User: The target is an Lrp/AsnC family transcriptional regulator from Thermoprotei.

Target sequence: MVDEKDLKILKILASNSRIPLTHLAHELRITDVAIKKRIKRLEEDGVIIRYTIVVDPEKIGYNSVAWIGINVEPGKIIAVAKKVSELSNVIFVALASGDHEVVAEVWARNNNELAKIIEAIGKIDGVTGVYPSIVLDIIKHRTGLPE

Starting minibinder: SEEEYFEQFMKDLREILNKYPELNKEKIEGYVEHYIRKALRFLKAGKLKSKKEAFDELKEILMMQGIKEEDADKVVEFAKKLFSQVEKLQ

Here is the predicted structure of the unmutated complex.
């Protein structure tokens, strides 16, 4: 279980993970040693899964970003999700309920490559429909925790 | 009626999930409800290619969430009963 100080650490790191530990310790009014201990435990317990960066896909050559809804016949959902996750252009895959059993985010260099990726997904055994949503703009990135 | 049979399945699922206070029962219940309703729609439309594969996948979903194999097998047996009951209404 995370405590209140752990939650404060997570919220600060989620918005700025490059914050010096001394600043983080000052914010929480505890020692640098205590901050390091808490962060290590959060990592070991799998509360912090990884450290990564948020990148603008267009600035590194990915001009066709899509969120893909994938309908899958019962009995094939896990296998389809695994196959989709193995595509290098796919940066996110989840099992979900609602209109689509598998949801994915694809970064393609252009619309022609995107169309080929969508076609490849549609050929996976068990896929009953593929519903791409072309991303025009990302208004808010995943760069924080809810309050 | 089909809804009565479905509600009995959901009741039996909840009884199994109550054995697991550490799990997110709301998430698991909601997902399994969606899964079973879709599989039943495929069954009634004659589009369910393999009941065995659907039940095997349900078992895998439950075990991925931390439900022990013995209890996942029980939920699959509840689902098989539900599917048989619905097939008889056809």
């Amino acid at each position: 279980m995370v405590d209140e100080k752990d939650l404060k650490i997570l919220k600060i790191l989620a918005s700025n993970s490059r914050i010096p530990l001394t600043h983080l310790a000052h914010e929480l009014r505890i020692t640098d040693v205590a901050i390091k201990k808490r962060i290590k435990r959060l990592e070991e317990d799998g509360v912090i899964i990884r450290y990564t960066i948020v990148v603008d896909p267009e600035k590194i050559g990915y001009n066709s970003v899509a969120w893909i809804g994938i309908n899958v016949e019962p009995g094939k959902i896990i296998a389809v999700a695994k196959k989709v996750s193995e595509l290098s252009n796919v940066i996110f895959v989840a099992l979900a309920s609602g209109d689509h059993e598998v949801v994915a985010e694809v970064w393609a260099r252009n619309n022609n490559e995107l169309a080929k990726i969508i076609e490849a997904i549609g050929k996976i055994d068990g896929v009953t429909g593929v519903y791409p949503s072309i991303v025009l703009d990302i208004i808010k990135h995943r760069t924080g925790l809810p309050e | 009626s089909e809804e009565e049979y479905f509600e009995q399945f959901m009741k039996d699922l909840r009884e199994i999930l109550n054995k697991y206070p550490e799990l997110n029962k709301e998430k698991i219940e909601g997902y399994v409800e969606h899964y079973i309703r879709k599989a039943l729609r495929f069954l009634k439309a004659g589009k369910l290619k393999s009941k065995k594969e659907a039940f095997d996948e349900l078992k895998e979903i439950l075990m991925m969430q931390g439900i022990k194999e013995e209890d996942a097998d029980k939920v699959v047996e509840f689902a098989k009963k539900l599917f048989s009951q619905v097939e008889k209404l056809q």

Reply: All structures and binding changes here are computational predictions, unconfirmed by measurement.

User: What does the binder replacement E57->R do?

Reply: Predicted affinity decreases sharply. In the starting design, our reference, E57 on helix 3 hydrogen-bonds to the backbone of target G75, K76, I77 and I78. Arginine is longer and positive, so it probably cannot reproduce those bonds, and no reliable complex emerges.

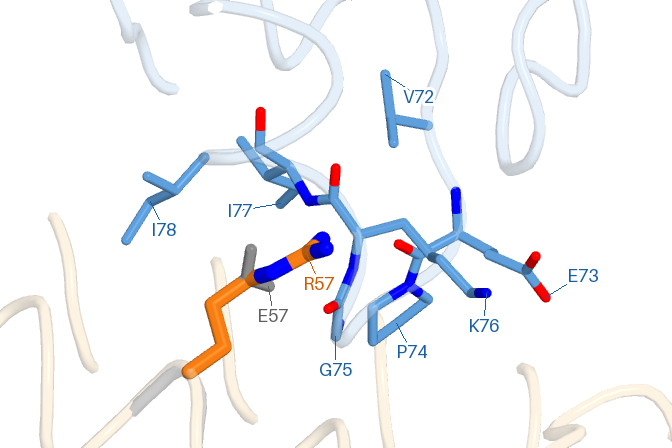
E57->R overlaid on the earlier pose, with the old side chain gray, the new one orange and target V72 to I78 blue. In every panel, a dashed line is a polar contact in that particular model; only those that persist from model to model count as bonds in the text.

User: And E57->D?

Reply: The modelled interaction gets much weaker, and the binder's placement becomes uncertain. Aspartate keeps the charge but is one carbon shorter, which suggests that reaching the target backbone matters too.

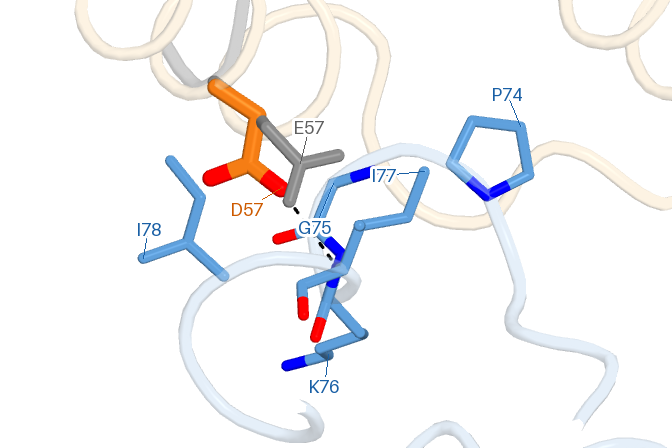
E57->D beside target P74 to I78.

User: What about E53->A, on the same helix?

Reply: Predicted affinity is about the same, so the reference stays. The salt bridge to target K76 gives way to a faint contact with target G75, making that bridge look dispensable.

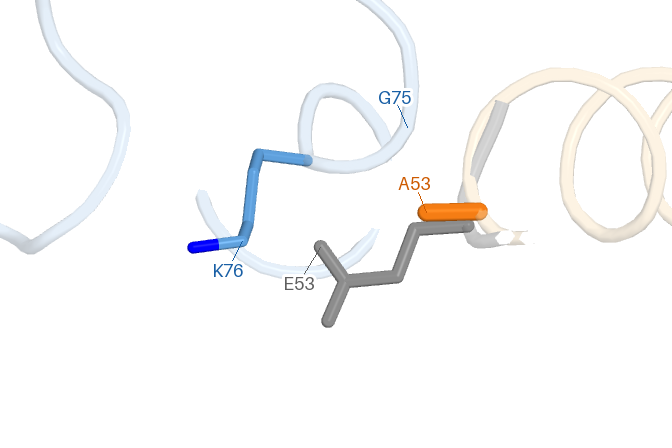
E53->A with target G75 and K76.

User: How does K38->E/F42->W/E60->A fare?

Reply: The modelled interface improves, and this becomes the reference. On helix 2, W42 keeps phenylalanine's packing against target E73 and P74, and its larger ring also reaches T128. Binder E38 trades a salt bridge with target E101 for a like-charge pairing, while A60 on helix 3 only grazes target I78. The added ring contact may outweigh those losses, but this step cannot separate the three.

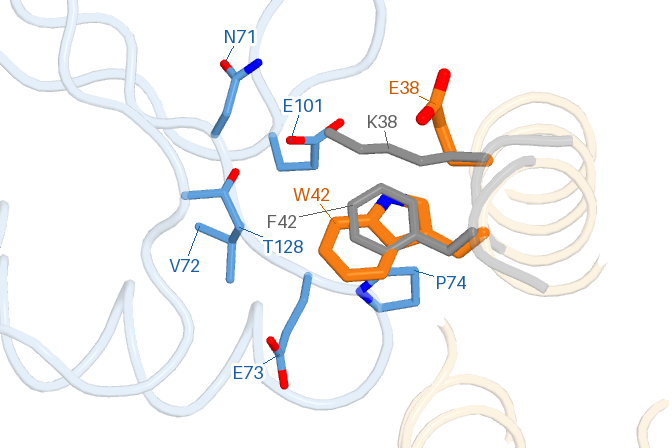
F42->W and K38->E among target E73, P74, E101 and T128.

User: What comes of H34->Y/W42->I/E53->Q?

Reply: This is expected to be a far weaker binder. It alters H34's contacts with target S97, G98 and E101, removes the broad W42 ring and neutralizes the partner of target K76. With no dependable structure for the variant, the cause remains open.

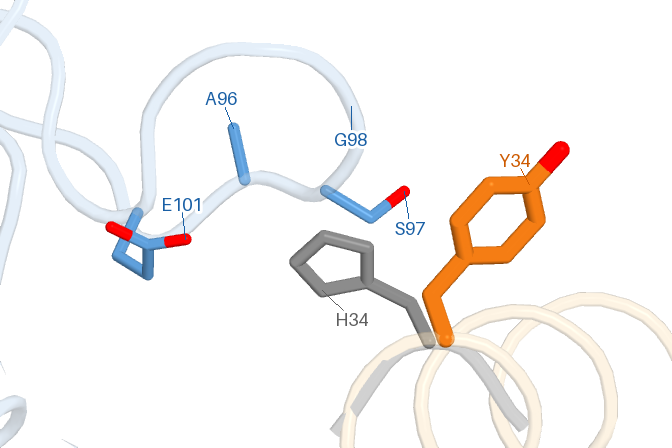
H34->Y near target A96, S97, G98 and E101.

User: And H34->A/L48->I/K49->R?

Reply: The modelled interaction holds level, and the reference is kept. A34 gives up most of histidine's contacts, and in the binder's loop I48 loses touch with target P74. R49 bridges to target D125 as well as E73, though it sits near the target's positive K76. Gains and losses may cancel, or each may be small.

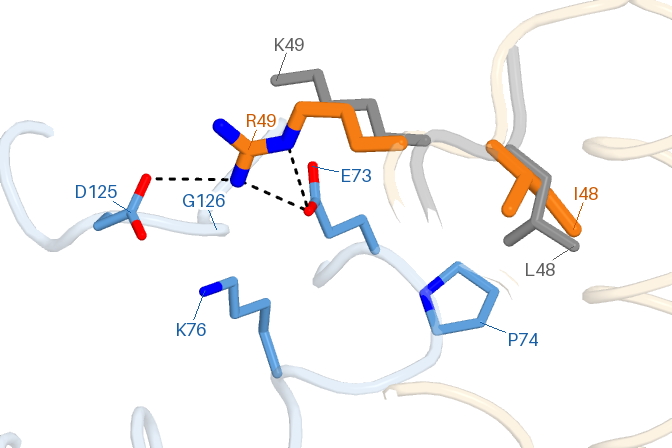
K49->R and L48->I with target E73, P74, K76 and D125.

User: What happens with E57->Q?

Reply: The modelled interface deteriorates severely, leaving no trustworthy binding mode. Glutamine has glutamate's reach without its charge. The target backbone here leads into a helix, where exposed NH groups typically favor a carboxylate, so both length and charge appear necessary.

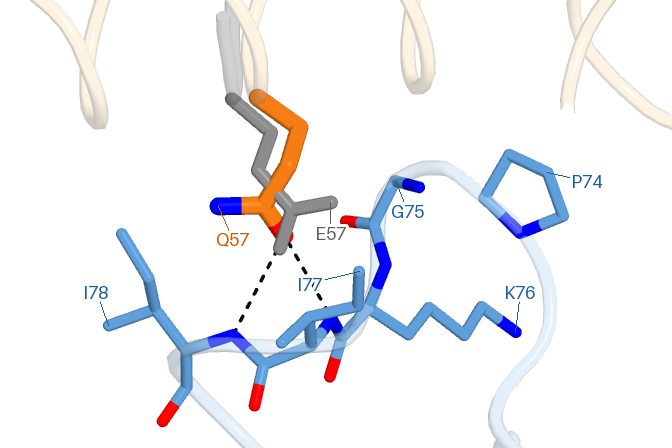
E57->Q beside target P74 to I78.

User: What about Y35->G/A54->L/E57->Q?

Reply: Predicted affinity decreases steeply, and the binder cannot be placed with confidence. Glycine removes the side chain that bonds to the target's G75 backbone and rests against I77, while leucine adds bulk near target P74. Since E57->Q is so damaging alone, the cost of the other two is unknown.

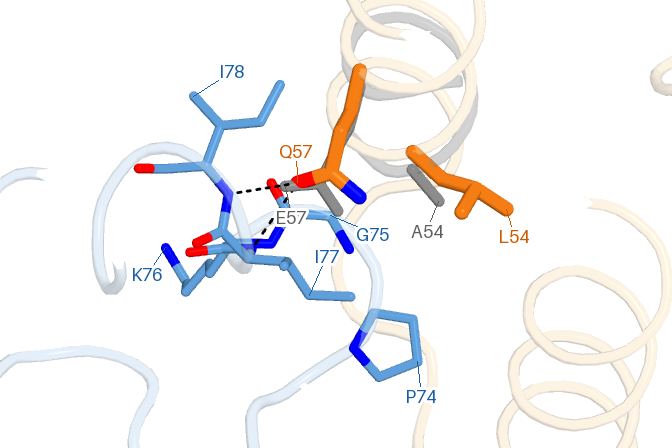
E57->Q and A54->L with target P74 to I78.

User: How does H34->E compare?

Reply: Predicted affinity hardly moves, so histidine stays. E34 still touches target S97 but loses G98 and the hydrogen bond to E101, while binder Y31 picks up contact with target S97. Histidine's bond seems to contribute little.

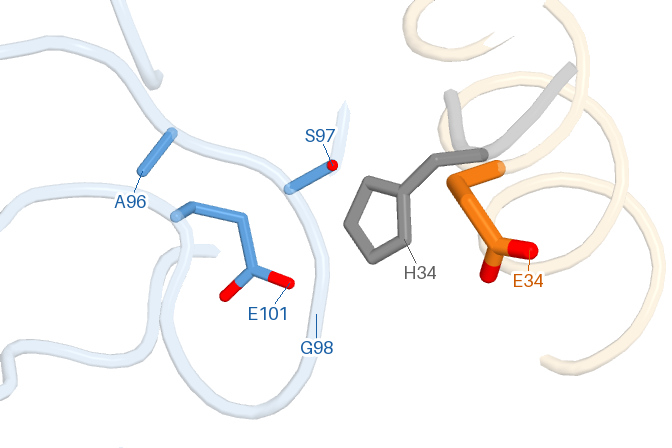
H34->E near target S97, G98 and E101.

User: And S1->D/Y31->L/H34->L?

Reply: The modelled interaction gets weaker. L31 loses tyrosine's packing on target A96 and merely brushes S97, L34 retains only target S97, and position 1 has no stable contact either way. Because position 34 tolerates glutamate, losing Y31 is a plausible cause, though it is not isolated.

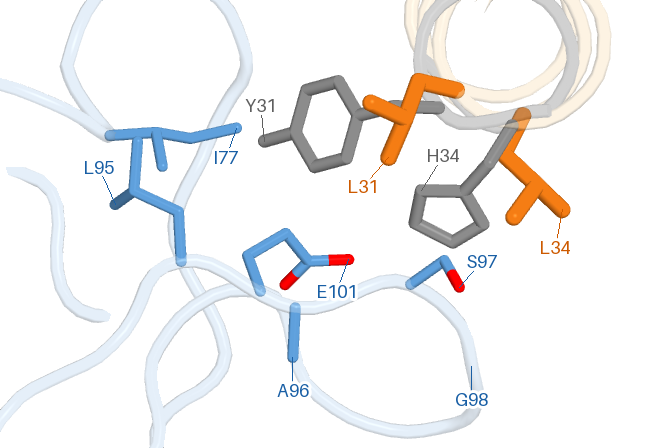
H34->L and Y31->L with target A96, S97, G98 and E101.

User: What does H34->Y do alone?

Reply: Predicted affinity increases, and Y34 joins the reference. It preserves histidine's contacts with target S97, G98 and E101, adding packing against E101 and a hydrogen bond to the G98 backbone. A longer ring tipped with a hydroxyl seems to fit this target loop more fully. The earlier loss with H34->Y/W42->I/E53->Q therefore probably involves the other two replacements.

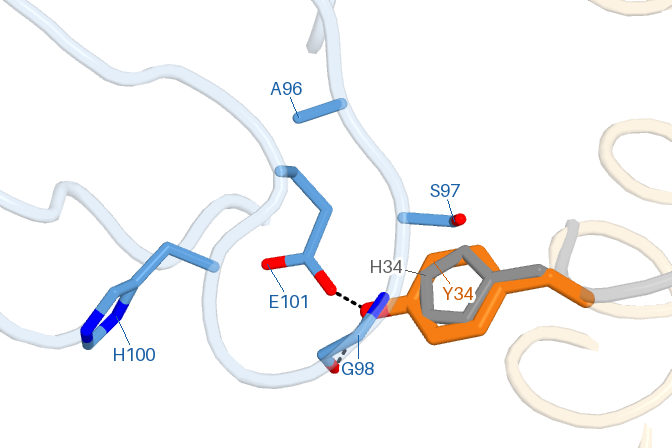
H34->Y among target S97, G98, H100 and E101.

User: What about E53->R?

Reply: The modelled interface deteriorates. R53 lies against target G75 and K76, but puts a positive charge where K76 had a salt-bridge partner. As alanine is tolerated here, repulsion is a likelier explanation than the missing bridge.

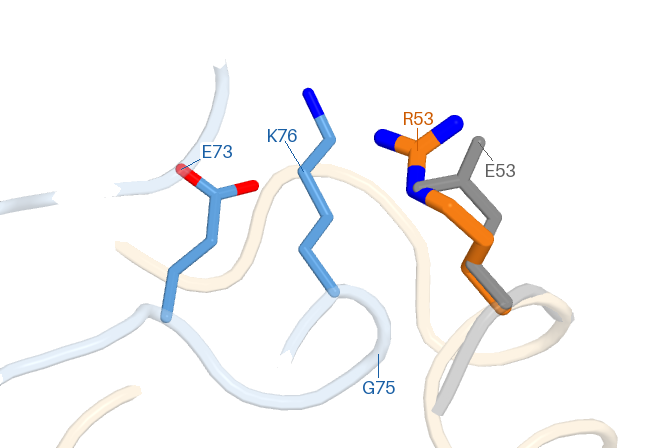
E53->R with target E73, G75 and K76.

User: And K49->N, in the loop?

Reply: Predicted affinity is essentially unchanged, and the reference keeps lysine. Asparagine only skims target E73, so the salt bridge lysine makes there appears to be worth little.

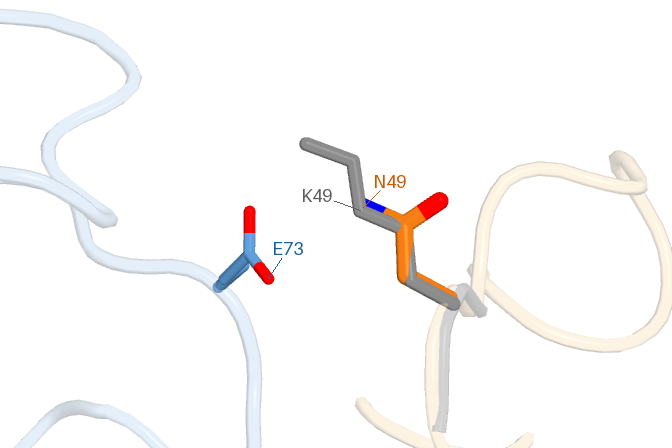
K49->N beside target E73.

User: How does Y34->V/K49->N/E57->M turn out?

Reply: It is expected to be a much weaker binder, with no credible docked arrangement. Valine lacks the hydroxyl that bonds to target G98 and E101, and methionine lacks the carboxylate that grips the target backbone. K49->N is neutral alone, which points to one or both of those changes.

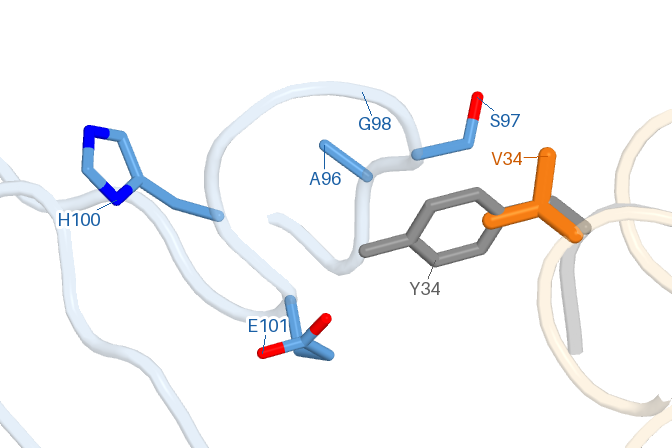
Y34->V overlaid on the earlier pose near target S97, G98 and E101.

User: What does E57->H give?

Reply: The modelled interaction gets far weaker, and the bound geometry is unresolved. A mostly neutral ring probably cannot replace glutamate's hydrogen bonds to the backbone of target G75, I77 and I78.

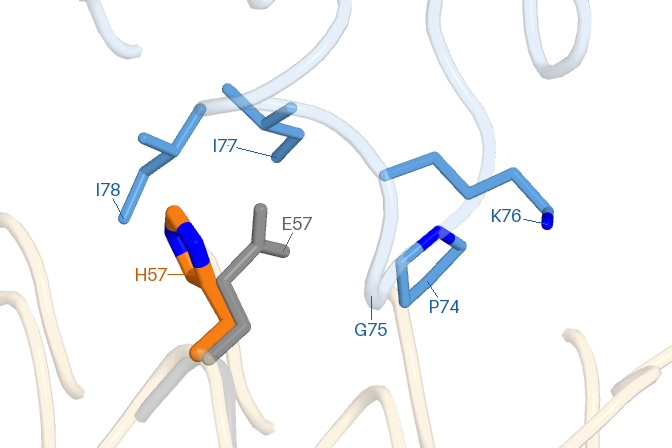
E57->H overlaid on the earlier pose beside target P74 to I78.

User: And K49->Y?

Reply: Predicted affinity decreases. Tyrosine gives up the bridge to target E73 and leans on K76 instead. Asparagine loses that bridge harmlessly, so the bulky ring may be the problem, although the contacts do not show why.

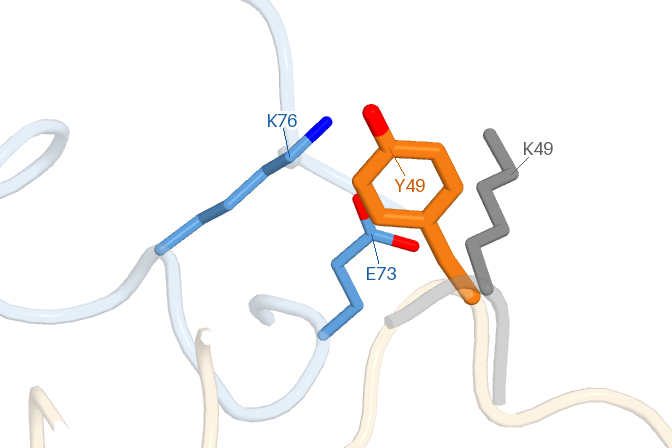
K49->Y with target E73 and K76.

User: What follows from Y34->H/W42->F/A60->E?

Reply: The modelled interface deteriorates with these starting residues restored. H34 keeps both hydrogen bonds but loses packing on target E101, and F42 no longer reaches target T128. E60 regains contact with target I78, apparently too little to offset the smaller rings.

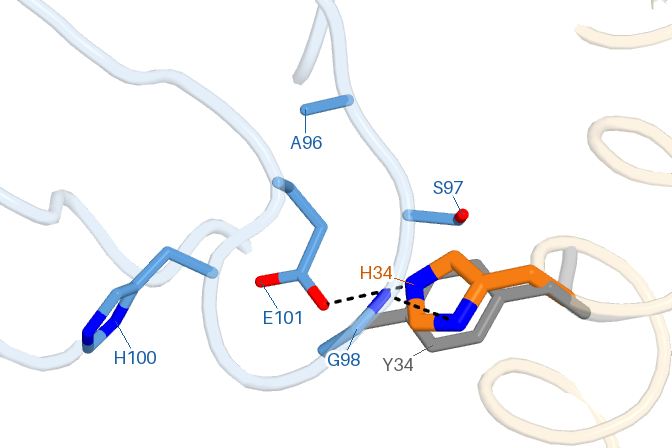
Y34->H near target S97, G98, H100 and E101.

User: What about E38->P?

Reply: Predicted affinity decreases greatly, and no convincing complex forms. Proline removes the negative charge near target E101, but it lacks a backbone NH and probably distorts helix 2, which carries much of the interface.

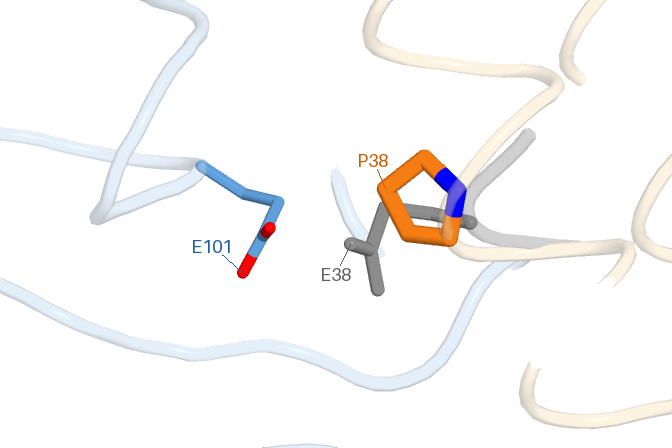
E38->P beside target E101.

User: And E38->K?

Reply: The modelled interaction gets stronger, making this the reference. In place of a like-charge pairing, lysine forms a salt bridge with target E101, packs against P74 and E101, and hydrogen-bonds to the V72 backbone. This suggests that the earlier K38->E was a cost masked by its companion replacements.

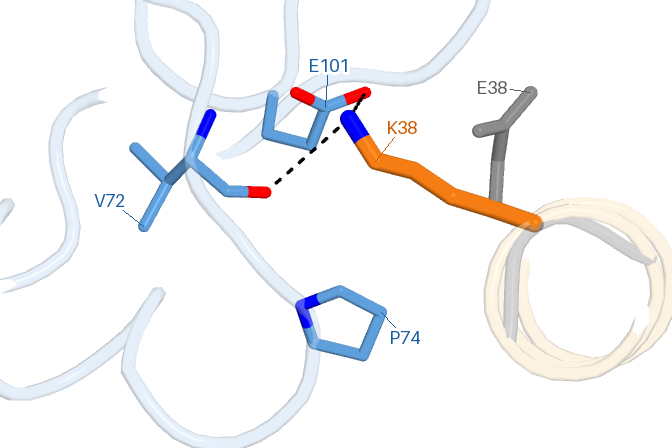
E38->K among target V72, P74 and E101.

User: Which design is best overall?

Reply: The current reference, which differs from the start by H34->Y/F42->W/E60->A, is expected to be a far stronger binder than the starting design, and its interface is confidently predicted.

Final sequence: SEEEYFEQFMKDLREILNKYPELNKEKIEGYVEYYIRKALRWLKAGKLKSKKEAFDELKAILMMQGIKEEDADKVVEFAKKLFSQVEKLQ

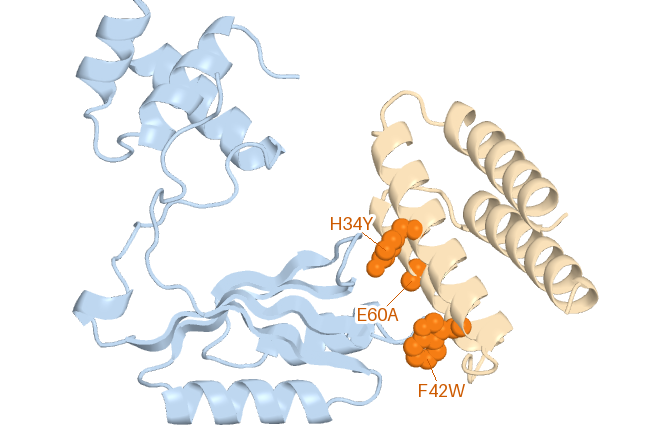
The final complex, with the target pale blue, the binder pale orange and side chains that differ from the start as orange spheres.

User: What does this target want from a binder?

Reply: Above all, the predictions favor glutamate at binder position 57, facing the target backbone from G75 to I78. Even aspartate and glutamine do not substitute. On helix 2, they favor tyrosine at 34 against target S97, G98 and E101, and lysine at 38 opposite E101. Tryptophan at 42, spanning target E73, P74 and T128, also looks useful, though its gain is never separated from that of E60->A.

Binder Y31, Y35, A39, L48 and M64 supply the surrounding packing, with their individual worth untested. The salt bridges from K49 and E53 appear optional. The predictions disfavor like charges at 38 or 53 facing target E101 or K76, tyrosine at 49, and proline at 38 within the contact helix.